Substitutions in a minibinder against phosphoenolpyruvate guanylyltransferase

The target was phosphoenolpyruvate guanylyltransferase from Streptomyces coelicolor.

Target sequence: MQWTLVVPVKALARAKSRLSDTADDGLRPGLALAFAQDTVAAALACPAVADVAVVTDDARAGRELAALGAGVVADEPGGGLNAALAHGAAVVRAARPESPVAALNADLPALRPAELARVLAAATQFPRAFLPDAAGIGTTLLTVAPGQELAPAFGADSRARHRASGAVELRLDAVDSVRQDVDTGGDLRSALALGVGPRTAAVAARLLIAGQ

Starting binder sequence: MKIKLLPSILIEEEEDDKGKKIVTIFGKFKDDDGNEYYAIFAFVDDPDDDDPSKTGVLLAYDPDDGRWYLVSEKVELV

The two are predicted to dock like this:
């Protein structure tokens, strides 16, 4: 089964504001980009993944992620996360109508290809499925079979909203790298305990020392 | 924890919003027990501090899985 992933990357200048207790304003765009680079690199290394489409209106993010091998889908400036995901899904469906599609968060710096493959394999059993984040209140991944509408409901309380929408909650052990998104300094430390990619490592040391 | 920097390094510097210089050293380090790390060490270089040792954050590379891990946020480079 060869998946097409849709990864939304919002403007880097406004990214990761909730890291303000550990992040310098000058470091936040670089950190957000580093997270996206490590996420996309791991996704592209996943044997179950045929393509990664990054949805963004940020020129730097588009160039850097395309350099890794991702496709880039132009986002509407000022649009919401779910609108971006729905647009990206429509674009990738036009190109690969028989491919299953997954929306994946861009802030998974610890993402491991083998764990992603296990989640995607489990998701093939259902028309729509999702994976709760490490905090247990959000969503890091939403999958749809060919012919099913993505209908994303990411954002606050998205675990509950995706469940209410009829998507099946995936219940897997040992896939922590697919759950650990990073919004806070505590999240960053949890991701570092799982092991992060090189782009995140290069920026994370500076962020941690700056917060001291 | 105390570490010693070994030869073959890459040093990057940048100034924070308050004018303090953050120094990031990419290289190989050795602790007091003789363990060697390919690692990233970051510290604040304060020109008003004349202590030759620096305390900072150490992230180590694990070659077995290709990932980077936080070792400690309070490491002394001697």
């Amino acid at each position: 089964m060869q998946w097409t992933l849709v990864v939304p990357v919002k403007a880097l200048a406004r990214a990761k504001s909730r890291l303000s207790d550990t992040a310098d304003d000058g470091l936040r765009p670089g950190l957000a980009l580093a997270f996206a680079q490590d996420t996309v690199a791991a996704a592209l290394a996943c044997p179950a993944v045929a393509d990664v489409a990054v949805v963004t209106d940020d020129a730097r993010a588009g160039r850097e992620l395309a350099a890794l091998g991702a496709g880039v889908v132009a986002d509407e400036p000022g649009g919401g996360l779910n609108a971006a995901l729905a647009h990206g899904a429509a674009v990738v469906r036009a190109a690969r109508p028989e491919s299953p599609v997954a929306a994946l968060n861009a802030d998974l710096p610890a993402l491991r290809p083998a764990e992603l493959a296990r989640v995607l394999a489990a998701a093939t059993q259902f028309p729509r499925a999702f994976l709760p984040d490490a905090a247990g209140i959000g969503t890091t991944l939403l999958t749809v079979a060919p012919g099913q509408e993505l209908a994303p409901a990411f954002g606050a309380d998205s675990r509950a909203r995706h469940r209410a929408s009829g998507a099946v909650e995936l219940r897997l052990d040992a896939v922590d790298s697919v759950r650990q998104d990073v919004d806070t300094g505590g999240d960053l430390r949890s991701a570092l305990a799982l092991g992060v990619g090189p782009r995140t490592a290069a920026v994370a040391a500076r962020l941690l020392i700056a917060g001291q | 924890m105390k570490i010693k920097l070994l030869p073959s390094i890459l040093i990057e510097e940048e100034e924070d919003d308050k004018g303090k210089k953050i120094v990031t050293i990419f290289g190989k380090f050795k602790d007091d027990d003789g363990n060697e790390y390919y690692a990233i060490f970051a510290f604040v270089d304060d020109p008003d501090d004349d202590d030759p040792s620096k305390t900072g954050v150490l992230l180590a590379y694990d070659p077995d899985d290709g990932r980077w891990y936080l070792v400690s946020e309070k490491v002394e480079l001697v």

All structures, and all judgments of whether a change helped, hurt or preserved binding, were computed rather than measured.

The first variant, K20R+V44I, ranked higher than the starting design. Binder K20 had made no lasting contact, whereas R20 hydrogen-bonded to the backbone of target A210 and Q212. On the neighboring strand, I44 packed against target I209, which the shorter valine had only grazed. Either substitution could have supplied the gain, and both were kept in the reference, the best design so far.

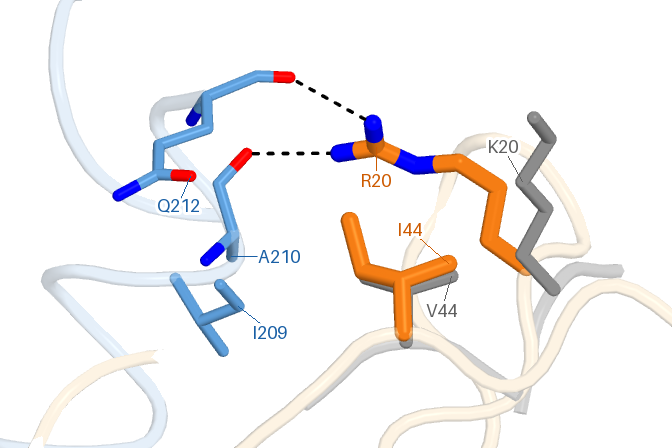
K20R+V44I beside target I209, A210 and Q212, with old side chains gray, new ones orange and target residues blue. Only one of the repeated predictions is pictured each time, with dashes for its possible hydrogen bonds; some don't hold up in repeat predictions, and the text doesn't count them.

L59E+L70W was predicted to diminish binding sharply. Binder L59, on strand 4, had rested against target L192, A201 and A205. Glutamate lost L192 and, despite a hydrogen bond to the A205 backbone, probably paid heavily for placing a charge among nonpolar groups. Binder W70 kept its predecessor's contact with target L192 but lost L208. Both leucines stayed.

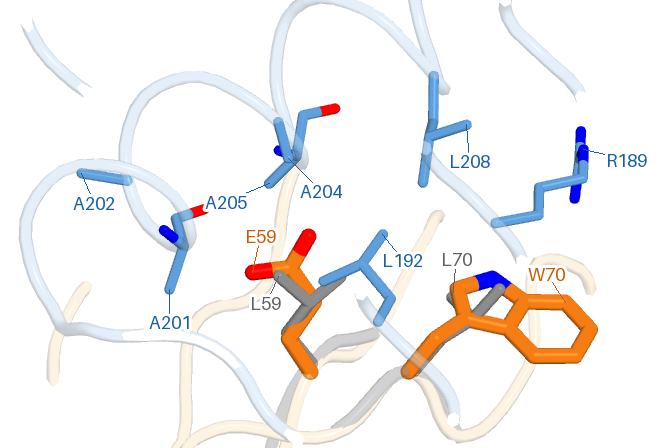
L59E+L70W among target L192, A201, A205 and L208.

For I22L+D65Y, the predicted effect was negative. Binder I22 had fitted against target R206, I209 and A210, but the differently branched leucine only brushed them. In a binder loop, Y65 replaced a salt bridge to target R112 with packing. The looser fit at position 22 was a plausible cause, although it was not tested alone.

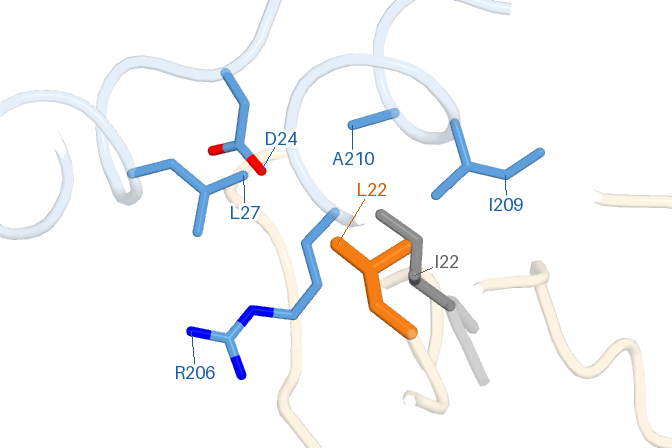
I22L near target D24, L27, R206, I209 and A210.

E14Y+F26Y+F43Y+E76T ranked about level with the reference and was not adopted. Binder Y14 gave up a salt bridge to target R206 but still packed there, while also reaching target L27 and hydrogen-bonding to D24. Binder Y26 met target A202 and hydrogen-bonded to R206; positions 43 and 76 had little or no contact. The added interactions brought no net advantage.

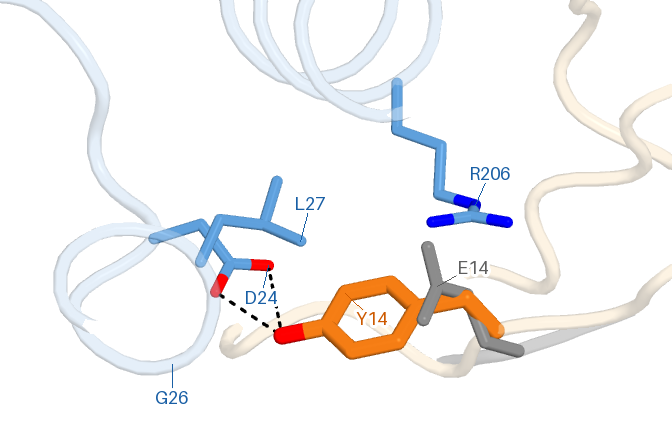
E14Y with target D24, G26, L27 and R206.

E15D+R20K+Y69R ranked lower. Binder Y69, on strand 5, had hydrogen-bonded to target R112 and lain across A193, L194 and G195. Arginine found backbone hydrogen bonds there but brought its positive charge close to R112. Binder K20 lost the arginine's bonds to the end of the target chain, and D15 lost a faint contact with target D24. Repulsion and lost bonds may both have contributed.

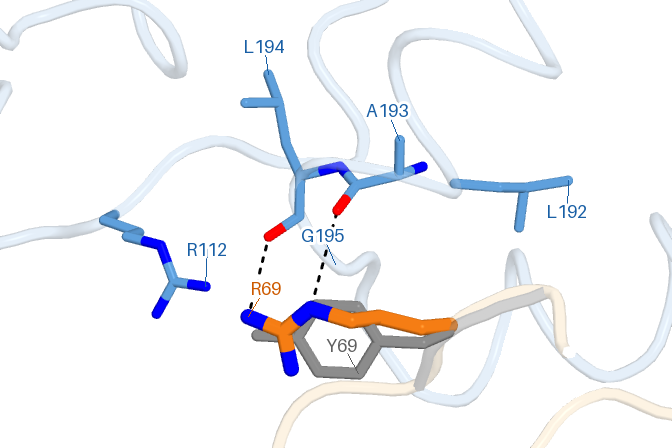
Y69R beside target R112, A193, L194 and G195.

The predicted effect of K18W+R20M+A42Y was strongly negative. Binder A42, on strand 3, had sat against target A205 and I209. Tyrosine also reached R206, but its ring was probably too bulky where the sheet met the target helix, and binder E14 and D17 lost packing elsewhere. Neither W18 nor M20 held a target contact, so the hydrogen bonds of binder R20 disappeared too.

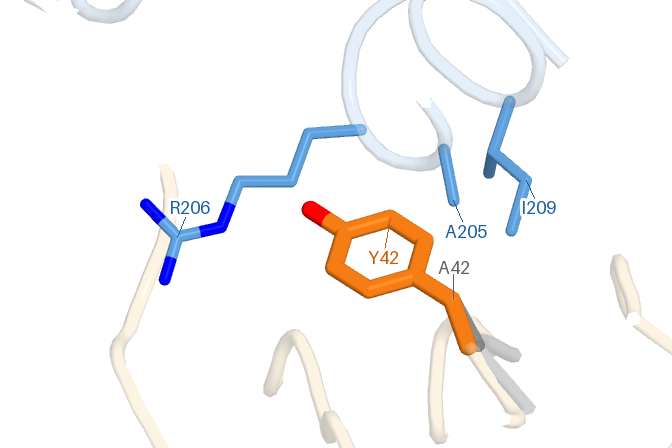
A42Y against target A205, R206 and I209.

A42V+T55M was predicted to diminish binding. Binder V42 touched target A205 and I209 just as alanine had, and M55, like threonine, only skimmed I209. Nearby, however, binder I22 lost target A210 and binder R20 lost its bond to Q212. Even modest extra bulk at position 42 may have shifted the sheet, though an effect of the methionine could not be excluded.

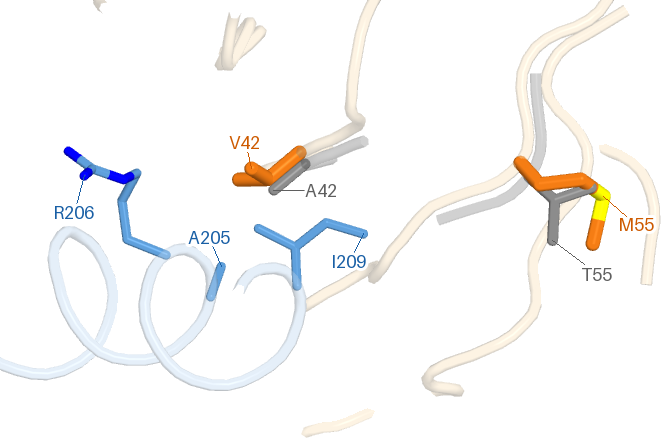
A42V+T55M near target A205, R206 and I209.

E14D+I44E+L77I ranked below the reference. Binder D14 preserved the salt bridge and packing with target R206, and position 77 remained out of contact. The clearest change was at binder position 44, where glutamate gave up close packing on target I209. A carboxylate was presumably a poor neighbor for that hydrocarbon side chain.

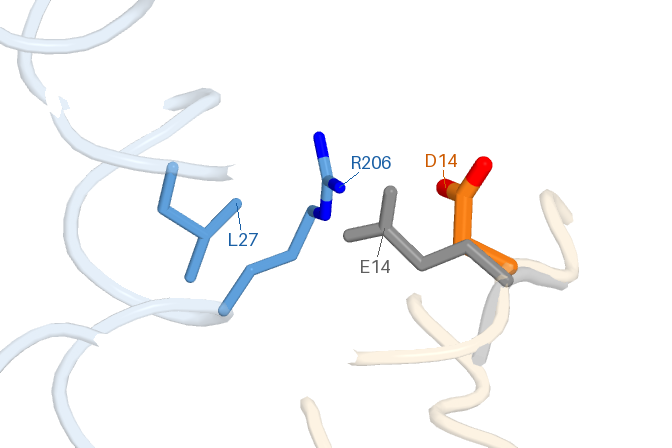
E14D with target L27 and R206.

V57I+W68N left predicted binding essentially unchanged, and the reference was retained. Binder I57 covered target L208 and I209 as valine had. Binder N68 lost the ring's contact with target P198 but kept A201 and added a hydrogen bond to the V196 backbone. The main-chain bond between position 68 and V196 survived, which may explain the tolerance of so different a side chain.

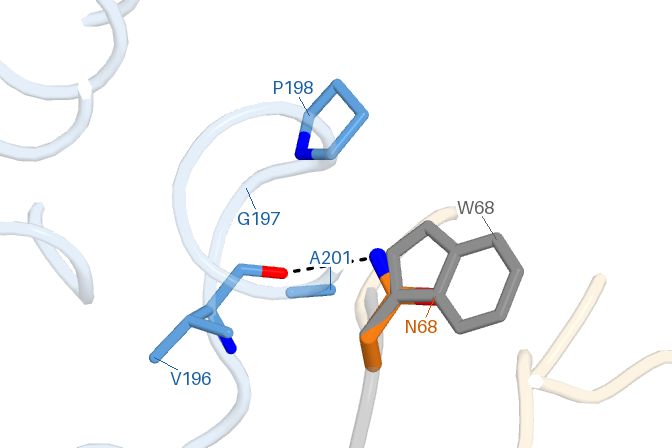
W68N alongside target V196, G197, P198 and A201.

With E14T+D16N+K18Y+Y69K, the predicted effect was negative. Binder T14 lost its hold on target R206, although binder E13 formed a salt bridge there instead. Positions 16 and 18 lost only marginal contacts. Binder K69 no longer covered target A193 and L194, and faced R112 with a like charge in place of a hydrogen bond. Positions 14 and 69 were thus the likeliest sources of the decline.

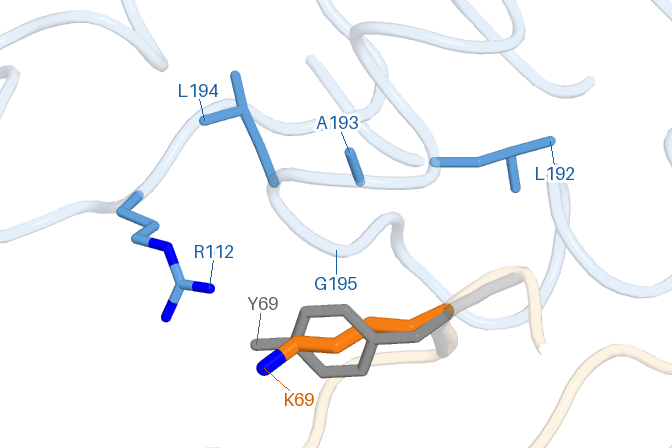
Y69K near target R112, A193, L194 and G195.

I11L+T24S+Y69R ranked slightly lower. Binder position 11 stayed clear of the target, and S24, like threonine, scarcely reached target R206. Binder R69 again approached target R112 while hydrogen-bonding to the backbone of A193 and L194, perhaps partly offsetting the repulsion. The milder decline suggested that the other substitutions had shared responsibility in E15D+R20K+Y69R.

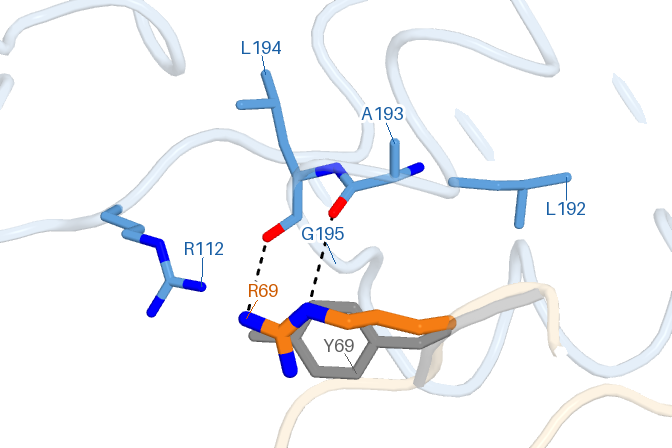
Y69R with target R112 and the segment from L192 to G195.

E14Y+T24S+F43Y+W68Y was predicted to boost binding slightly and became the reference. Binder Y14 again traded a salt bridge for a hydrogen bond to target D24 and packing across D24, L27 and R206. Binder Y68 preserved the tryptophan's contacts with target V196, P198 and A201, while S24 and Y43 remained peripheral. Since E14Y+F43Y had also appeared in a neutral variant, the broader reach of Y14 could not simply be given the credit.

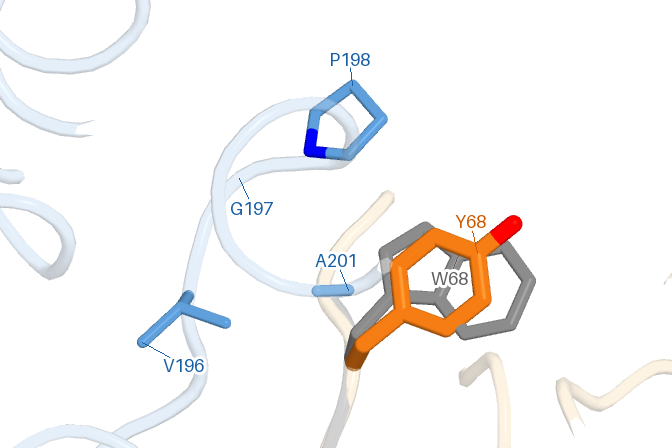
W68Y beside target V196, G197, P198 and A201.

P7E+F26Y+Y37F had a positive predicted effect, and all three substitutions entered the reference. Binder Y26, on strand 2, lay against target A202 just as phenylalanine had, and positions 7 and 37 made no persistent contact before or after. The contacts did not explain this gain.

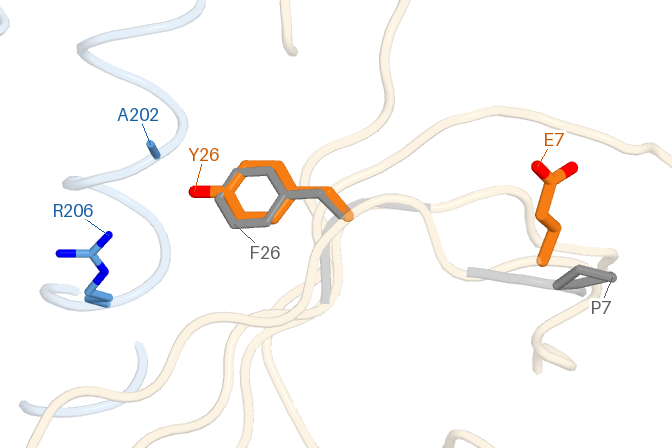
F26Y and P7E, shown with target A202 and R206.

D16N+D65W ranked about the same as the reference and was set aside. Binder N16 removed a negative charge near target D24 and packed against it, while W65 exchanged the salt bridge to target R112 for packing. Binder Y26, L59 and R67 also lost some contact. Gains and losses may have cancelled, and the salt bridge appeared replaceable.

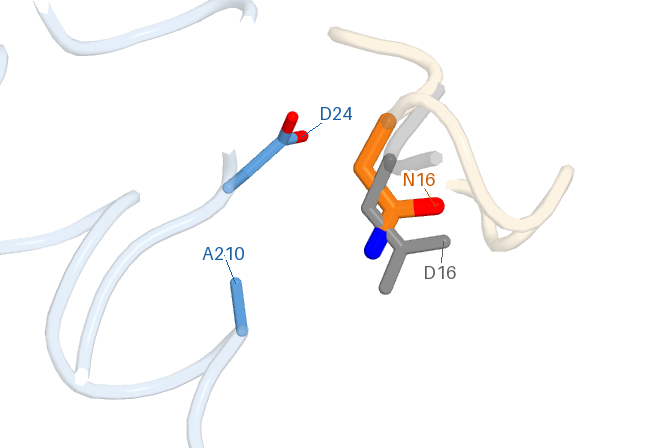
D16N with target D24 and A210.

Y14W+G56I ranked far lower. Binder W14 retained target R206 but lost D24 and L27, and binder D17 also let go of D24. Binder position 56 hardly touched target I209 as either residue, but replacing a strand glycine with a branched side chain may have disturbed the binder's own fold. Either change could have caused the drop.

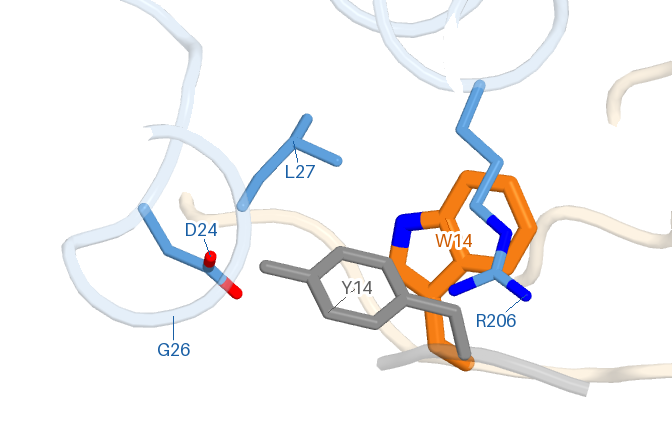
Y14W among target D24, G26, L27 and R206.

The predicted effect of R20N+I44L was roughly neutral, so the reference stood. Binder N20 lost the hydrogen bonds to target A210 and Q212, and L44 made only glancing contact with I209. The contacts did not clearly explain this tolerance, although a new bond from binder D17 to the backbone of target G26 may have compensated. In this background, neither R20 nor I44 seemed essential.

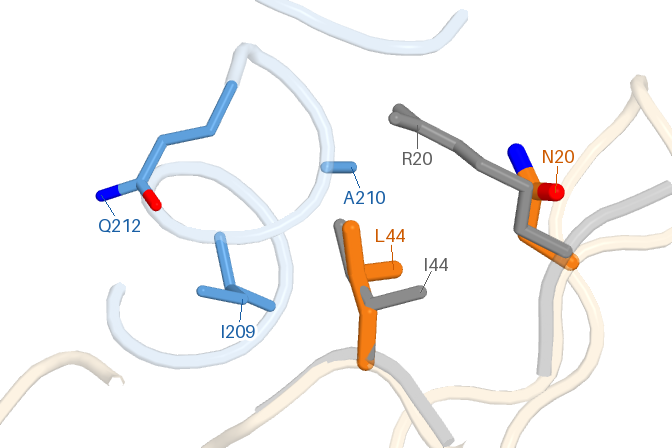
R20N+I44L beside target I209, A210 and Q212.

The best design overall carried P7E+E14Y+K20R+T24S+F26Y+Y37F+F43Y+V44I+W68Y. It ranked far higher than the start, and its interface was predicted with confidence.

Final binder sequence: MKIKLLESILIEEYEDDKGRKIVSIYGKFKDDDGNEFYAIFAYIDDPDDDDPSKTGVLLAYDPDDGRYYLVSEKVELV

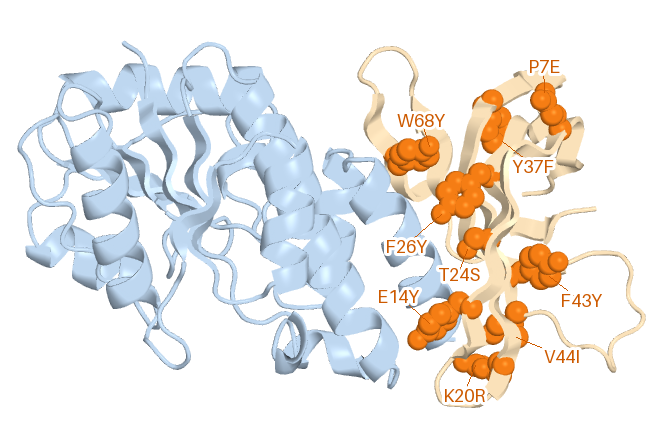
The whole final complex, with the target pale blue, the binder pale orange and side chains that differ from the start as orange spheres.

Against this target, the predictions favored a closely fitting nonpolar sheet face laid over target L192 and the helix from A201 to A210. Binder I22, I40, A42, I44, V57, L59 and L70 formed that face, with a small residue preferred at 42 and medium aliphatic ones around it. At the rim, the best design had Y14 spanning target D24, L27 and R206, Y26 on target A202, and an uncharged Y69 beside target R112. Binder R67 and the main chain of residue 68 bonded to the target backbone, while E12, D65 and E73 paired with target R206, R112 and R189, respectively. Binder positions 20, 65 and 68 accepted quite different side chains.

Because substitutions always came in groups, the features to avoid remained inferences. The predictions disfavored variants with acidic residues at binder positions 44 or 59, a positive charge at 69, added bulk at 42 or 56, leucine at 22, or tryptophan at 14 or 70.